# Interface changes in a minibinder against 4a-hydroxytetrahydrobiopterin dehydratase

The starting design was a 71-residue helical minibinder against 4a-hydroxytetrahydrobiopterin dehydratase from Pirellulaceae. All structures and shifts in binding were computed, and none was checked by experiment.

Target sequence: MNESKSSPDWSSRHCVPCEGGIDRISADDASQYLTELPDWSLENDGNQITRKLNTGDFQTAIRHLNAIAKLAEAEQHHPDLHLTGYRHLRIVLTTHAIGGLSENDFVMAARINQVVS

Starting binder: QNYNMSPEEIEKFIEFLRRKGIKDYKAWARMLRIMIEEGEVDLRDWLKRWGLSEKQQRFVLRLLEEFRAEQ

The binder sat mainly along the target loop from His14 to Ile22. From binder helix 2, Ala27 and Trp28 lay against target Pro17, while Arg30 reached target His14, Ala74 and Glu75. Binder Trp50, in helix 3, covered target His14 and Val16, and binder Gln56 and Phe59, in helix 4, met the loop around Gly20. Every change below was made in the binder and judged against the parent, the best design up to that point.

## 1. Arg30His and Trp50Arg

Computed binding went down with Arg30His and Trp50Arg. In the parent, Arg30 formed a salt bridge with target Glu75, and Trp50 hydrogen-bonded to the backbone of target Cys15. Histidine is shorter than arginine and mostly neutral, and arginine lacks tryptophan's broad ring, so either site may have suffered. No reliable pose emerged to settle which.

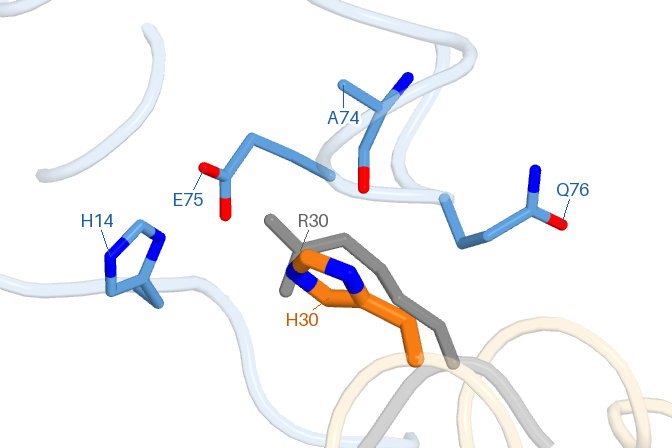
Arg30His beside target His14, Ala74 and Glu75, with the old side chain gray, the new one orange and the target blue. Each close-up shows one of several predicted models, with close polar atoms joined by dashes; a bond that most other predictions lack is treated as absent in the text.

## 2. Trp28Tyr, Trp50Tyr and Lys55Arg

Trp28Tyr, Trp50Tyr and Lys55Arg left the modelled interaction about the same. Tyr50 reproduced tryptophan's packing on target His14 and Val16 and its bond to Cys15. Tyr28 stayed on target Pro17 but bonded to the Glu19 backbone, and Arg55, in helix 4, settled against target Gly21. Tyrosine's ring and hydrogen-bond donor seemed a fair substitute for tryptophan's, but the parent was retained.

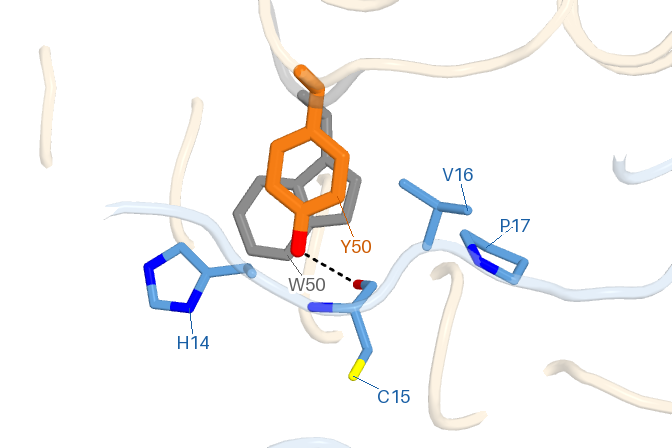
Trp50Tyr with target His14, Cys15 and Val16.

## 3. Trp28Tyr and Gln56Tyr

The variant combining Trp28Tyr and Gln56Tyr was expected to be a weaker binder. Gln56 had hydrogen-bonded to the backbone of target Pro17 and Glu19, an arrangement that a bulky ring might struggle to copy. The variant's placement was too uncertain to confirm this.

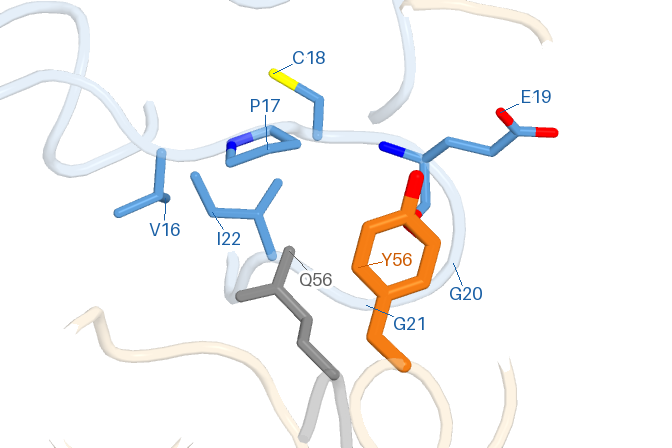
Gln56Tyr along the target loop from Val16 to Ile22.

## 4. Arg30Lys, Met31Phe and Phe59Ile

With Arg30Lys, Met31Phe and Phe59Ile, the modelled interaction got weaker. Lysine kept the charge at position 30 but offered less scope for simultaneous hydrogen bonds. Met31 had only grazed target Pro17, while Phe59 had laid its flat ring over target Glu19 and Gly20. Without a dependable pose, the loss could not be traced to one change.

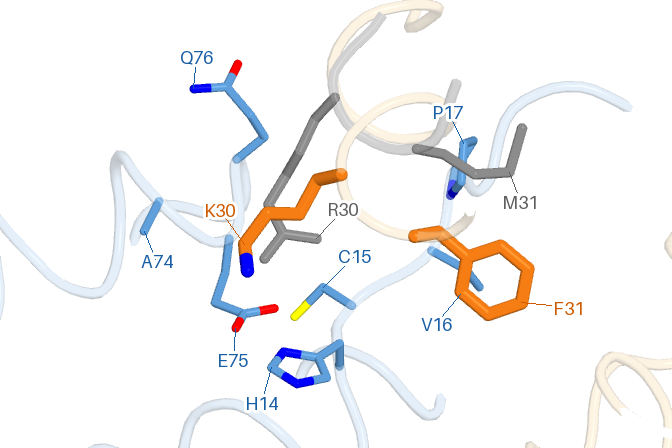
Arg30Lys and Met31Phe near target His14, Pro17 and Glu75.

## 5. Arg30His and Gln56Tyr

Pairing Arg30His with Gln56Tyr sent computed binding down. It replaced two flexible polar side chains, one bonded to target His14 and Ala74 and the other to the Pro17 and Glu19 backbone. Disturbing both sites may have been costly, though the new contacts could not be established.

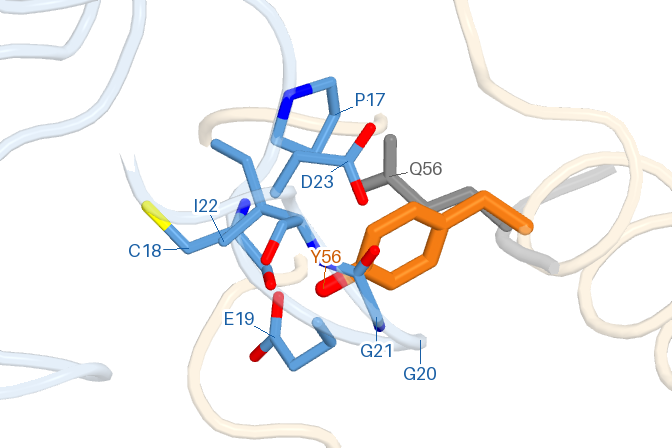
Gln56Tyr near target Pro17 to Asp23, with the variant superimposed on the parent's pose.

## 6. Asp24Ser, Ala27Gly and Leu52Phe

Asp24Ser, Ala27Gly and Leu52Phe gave a variant expected to bind more weakly. Serine removed a negative charge near target Glu19, in principle a relief. However, glycine removed the methyl group resting on target Pro17 and tends to loosen helices, while phenylalanine added bulk to a binder loop touching target Val16. No trustworthy pose separated these effects.

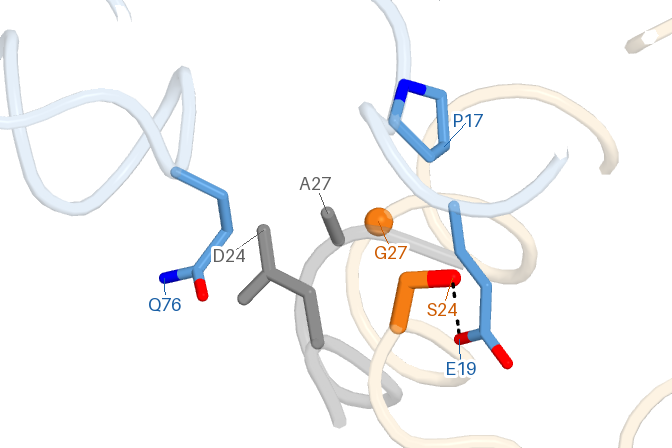
Asp24Ser and Ala27Gly with target Pro17, Glu19 and Gln76.

## 7. Trp28Ala, Ser53His and Gln56Tyr

The modelled interaction weakened after Trp28Ala, Ser53His and Gln56Tyr. Alanine could supply neither Trp28's ring against target Pro17 nor its hydrogen bond to Glu19. Ser53 and Gln56, both bonded to the target loop's backbone, gave way to larger rings whose placement remained unclear.

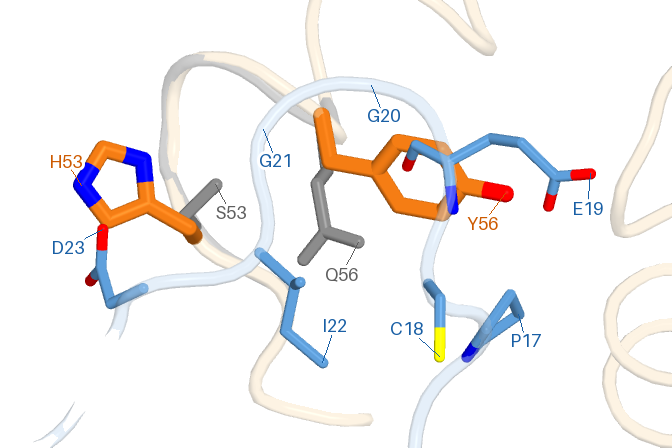
Gln56Tyr and Ser53His near target Pro17 to Asp23, overlaid on the parent's pose.

## 8. Asp24Lys and Arg30Asn

Computed binding fell with Asp24Lys and Arg30Asn. A positive charge in the binder loop might have suited target Glu19, but the short, neutral asparagine could not form Arg30's salt bridge to target Glu75. This reading was tentative, since the complex was poorly defined.

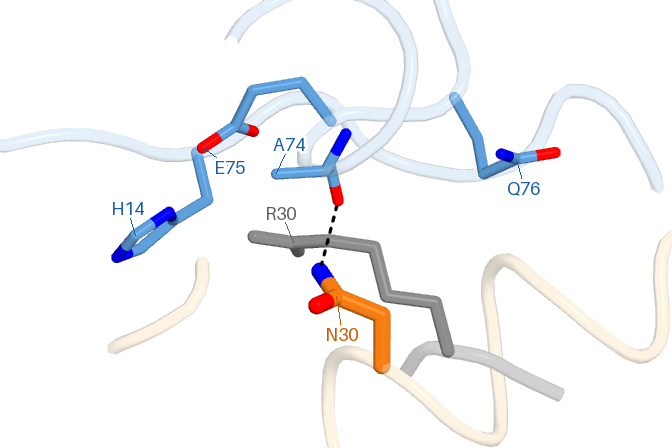
Arg30Asn near target His14, Ala74 and Glu75.

## 9. Ile22His and Trp28Tyr

Ile22His with Trp28Tyr was expected to be a much stronger binder. Binder Ile22, in a loop, had hardly reached target Glu19, whereas His22 packed against it and formed a hydrogen bond. Tyr28 kept a bond to Glu19 and the packing on target Pro17. Nearby, binder Asp24 gained contact with Pro17, although Lys23 and Ser53 lost bonds to the target.

Surrounding the acidic Glu19 with polar rings plausibly helped, but neither change was tested alone. This variant became the parent.

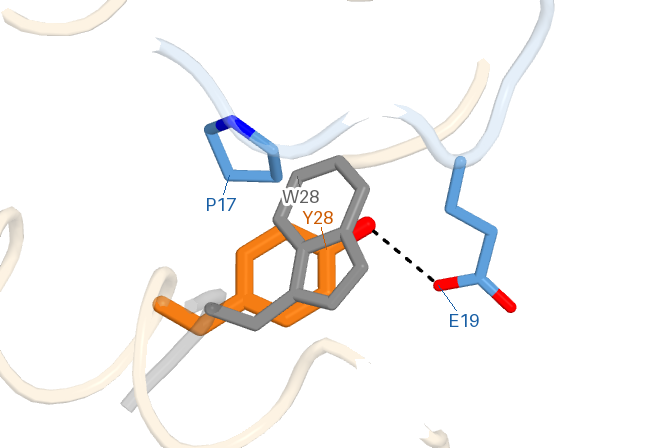
Trp28Tyr with target Pro17 and Glu19.

## 10. Lys26Arg and Trp50Arg

Lys26Arg and Trp50Arg made the modelled interaction much weaker. Arg26, in helix 2, touched target Gln76 as lysine had. Arg50 kept contact with target His14 but lost Val16 and the Cys15 bond, and binder Tyr28 lost its bond to Glu19. Here arginine apparently gave up tryptophan's contacts without finding a charged partner.

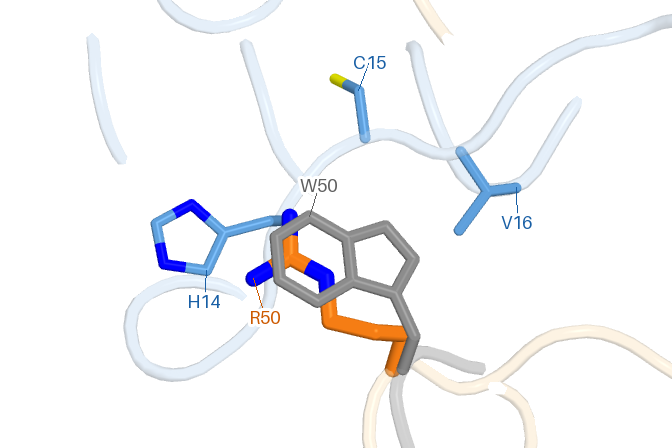
Trp50Arg beside target His14, Cys15 and Val16.

## 11. Tyr28Val and Arg30His

Computed binding dropped sharply with Tyr28Val and Arg30His. Valine removed both the ring on target Pro17 and the hydroxyl that could bond to Glu19, while histidine probably gave up the Glu75 salt bridge. No credible pose was available to divide the cost between them.

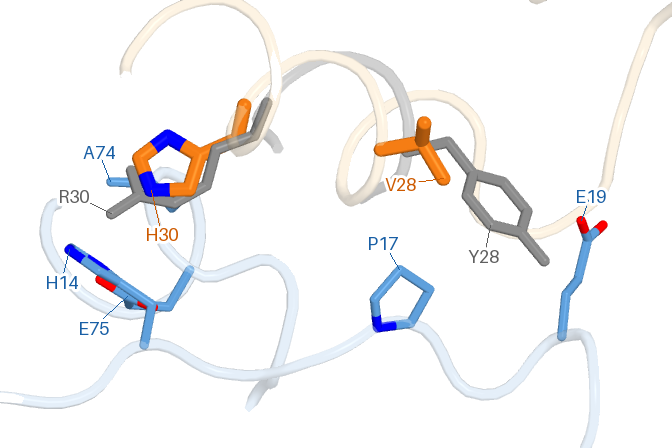
Arg30His and Tyr28Val with target His14, Pro17, Glu19 and Glu75.

## 12. Lys26Arg, Trp50Arg and Gln56Tyr

The variant carrying Lys26Arg, Trp50Arg and Gln56Tyr was expected to be a weaker binder. Arg50 now formed a salt bridge with target Glu103, though it lay near the like-charged Arg13. Tyr56 packed on target Val16, Pro17 and Ile22 and kept the Pro17 backbone bond, but lost the one to Glu19. Arg26 drew back from target Gln76, and binder Asp24 lost contacts with Pro17 and Cys18. These losses may have outweighed the gains.

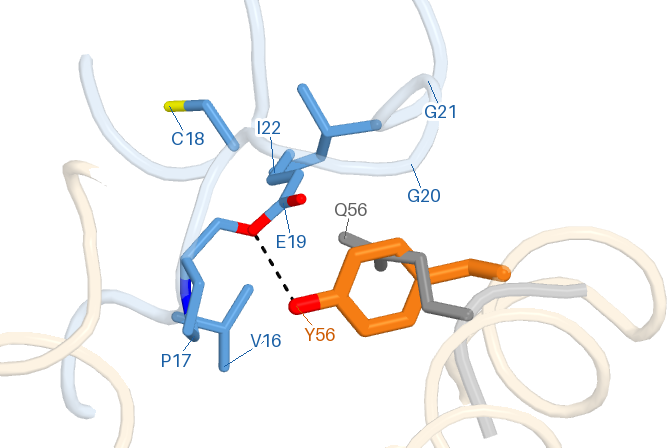
Gln56Tyr with target Val16, Pro17, Glu19 and Ile22.

## 13. Lys26Arg and Trp50Phe

Computed binding declined with Lys26Arg and Trp50Phe. Phe50 still covered target His14 and Val16 but had no donor for the Cys15 backbone, a bond that both tryptophan and tyrosine had made. That omission may have mattered, although Arg26, still against target Gln76, could also have contributed.

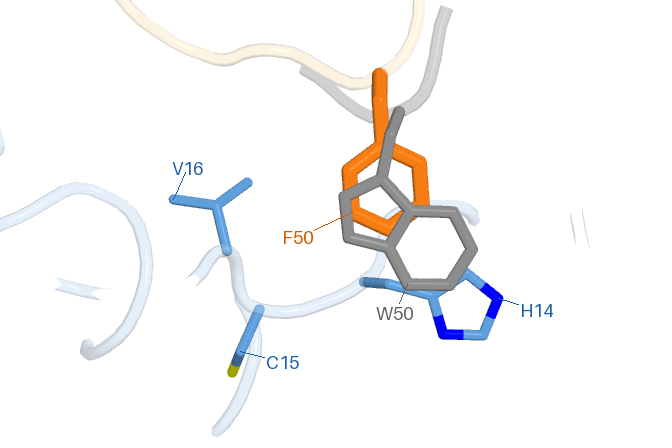
Trp50Phe beside target His14, Cys15 and Val16.

## 14. Arg30Lys and Met31Glu

The modelled interaction became far weaker with Arg30Lys and Met31Glu. In this parent Met31 packed on target Pro17, so glutamate put a charge at a nonpolar contact. Lysine may also have failed to reproduce Arg30's hydrogen bonds. The pose was too doubtful to test either idea.

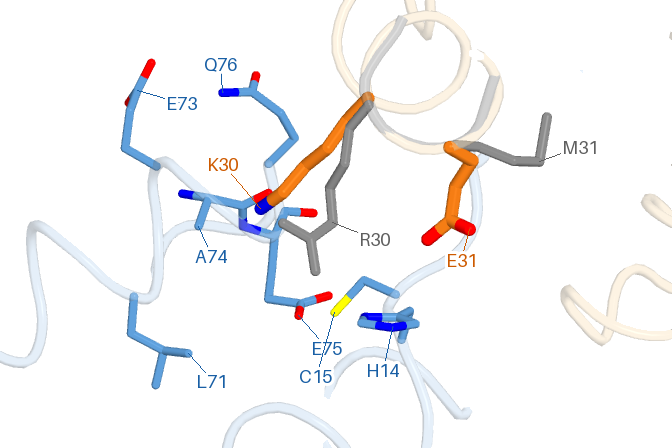
Arg30Lys and Met31Glu near target His14, Glu73 and Glu75, with the variant placed on the parent's pose.

## 15. Lys26Gln and Ala27Glu

Lys26Gln and Ala27Glu produced what was expected to be a much weaker binder. Together they made helix 2 more negative near the target's acidic Glu73 and Glu75, and glutamate added bulk where alanine had fitted against Pro17. Repulsion and crowding were both plausible, but no reliable pose supported either.

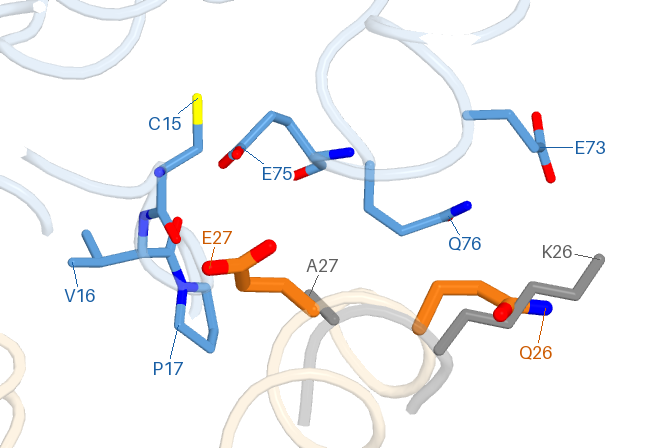
Ala27Glu and Lys26Gln near target Pro17, Glu75 and Gln76, superimposed on the parent's pose.

## 16. Arg30His, Trp50Arg and Gln56Tyr

Computed binding went up with Arg30His, Trp50Arg and Gln56Tyr. His30 traded the salt bridge to target Glu75 for a hydrogen bond and kept the Ala74 backbone bond. Arg50 paired with target Glu103 and bonded to the His14 backbone. Tyr56 packed on target Pro17 and Ile22 while bonding to the Pro17 backbone. Binder Met31 and Trp46 gained contact with target Val16, and Ile34 with His14, perhaps making up for the lost tryptophan.

Each change had appeared in losing variants, so the benefit seemed to depend on context. Variant 12 differed only in having arginine at positions 26 and 30, implicating one or both sites. All three changes were kept.

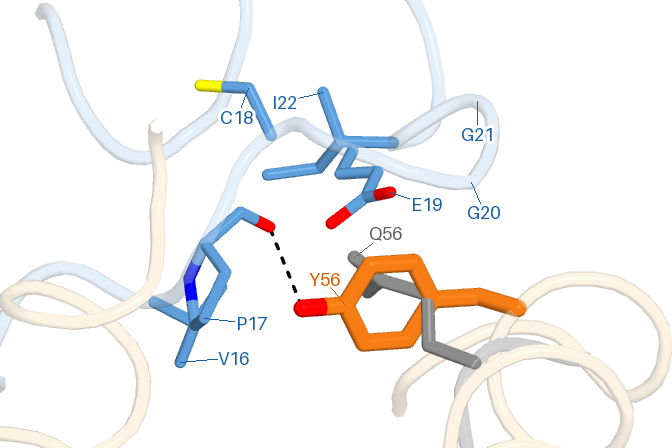
Gln56Tyr against the target loop, including Pro17 and Ile22.

## The resulting design

Variant 16 was the best overall, carrying Ile22His, Trp28Tyr, Arg30His, Trp50Arg and Gln56Tyr. Its interface was modelled with confidence, and it was expected to be a much stronger binder than the starting design.

Final binder: QNYNMSPEEIEKFIEFLRRKGHKDYKAYAHMLRIMIEEGEVDLRDWLKRRGLSEKYQRFVLRLLEEFRAEQ

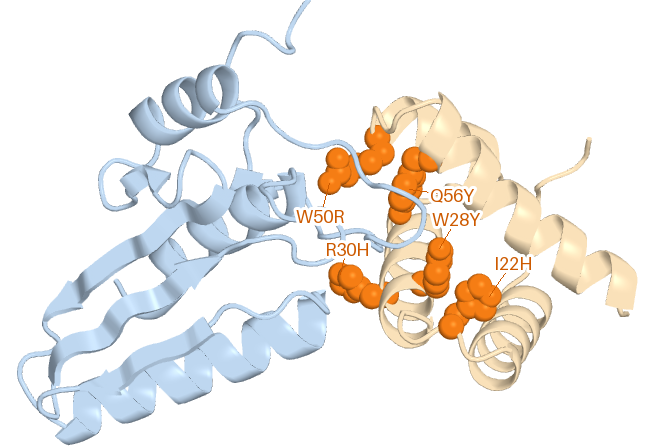
The final complex, with the target pale blue, the binder pale orange and side chains that differ from the start as orange spheres.

## What the predictions favored at this target

The interface centred on target His14, Val16, Pro17 and Glu19. The predictions favored polar rings around Glu19, with histidine at binder position 22 and tyrosine at 28. They also favored a small Ala27 and a nonpolar Met31 against Pro17, with Leu52 and Phe59 retained along the loop.

Binder position 30 appeared to need hydrogen bonds around target Ala74 and Glu75, supplied by arginine or, in the right setting, histidine. Position 50 suited either an aromatic donor for the Cys15 backbone or an arginine reaching Glu103. Position 56 suited glutamine or tyrosine bonded to the Pro17 backbone. His30, Arg50 and Tyr56 were favored only as a set, in a design already carrying His22 and Tyr28.

The predictions argued against glutamate at binder positions 27 or 31, small aliphatic residues at 28, lysine or asparagine at 30, and replacing Lys26. Each was tried only alongside other changes, so these cautions remained inferences.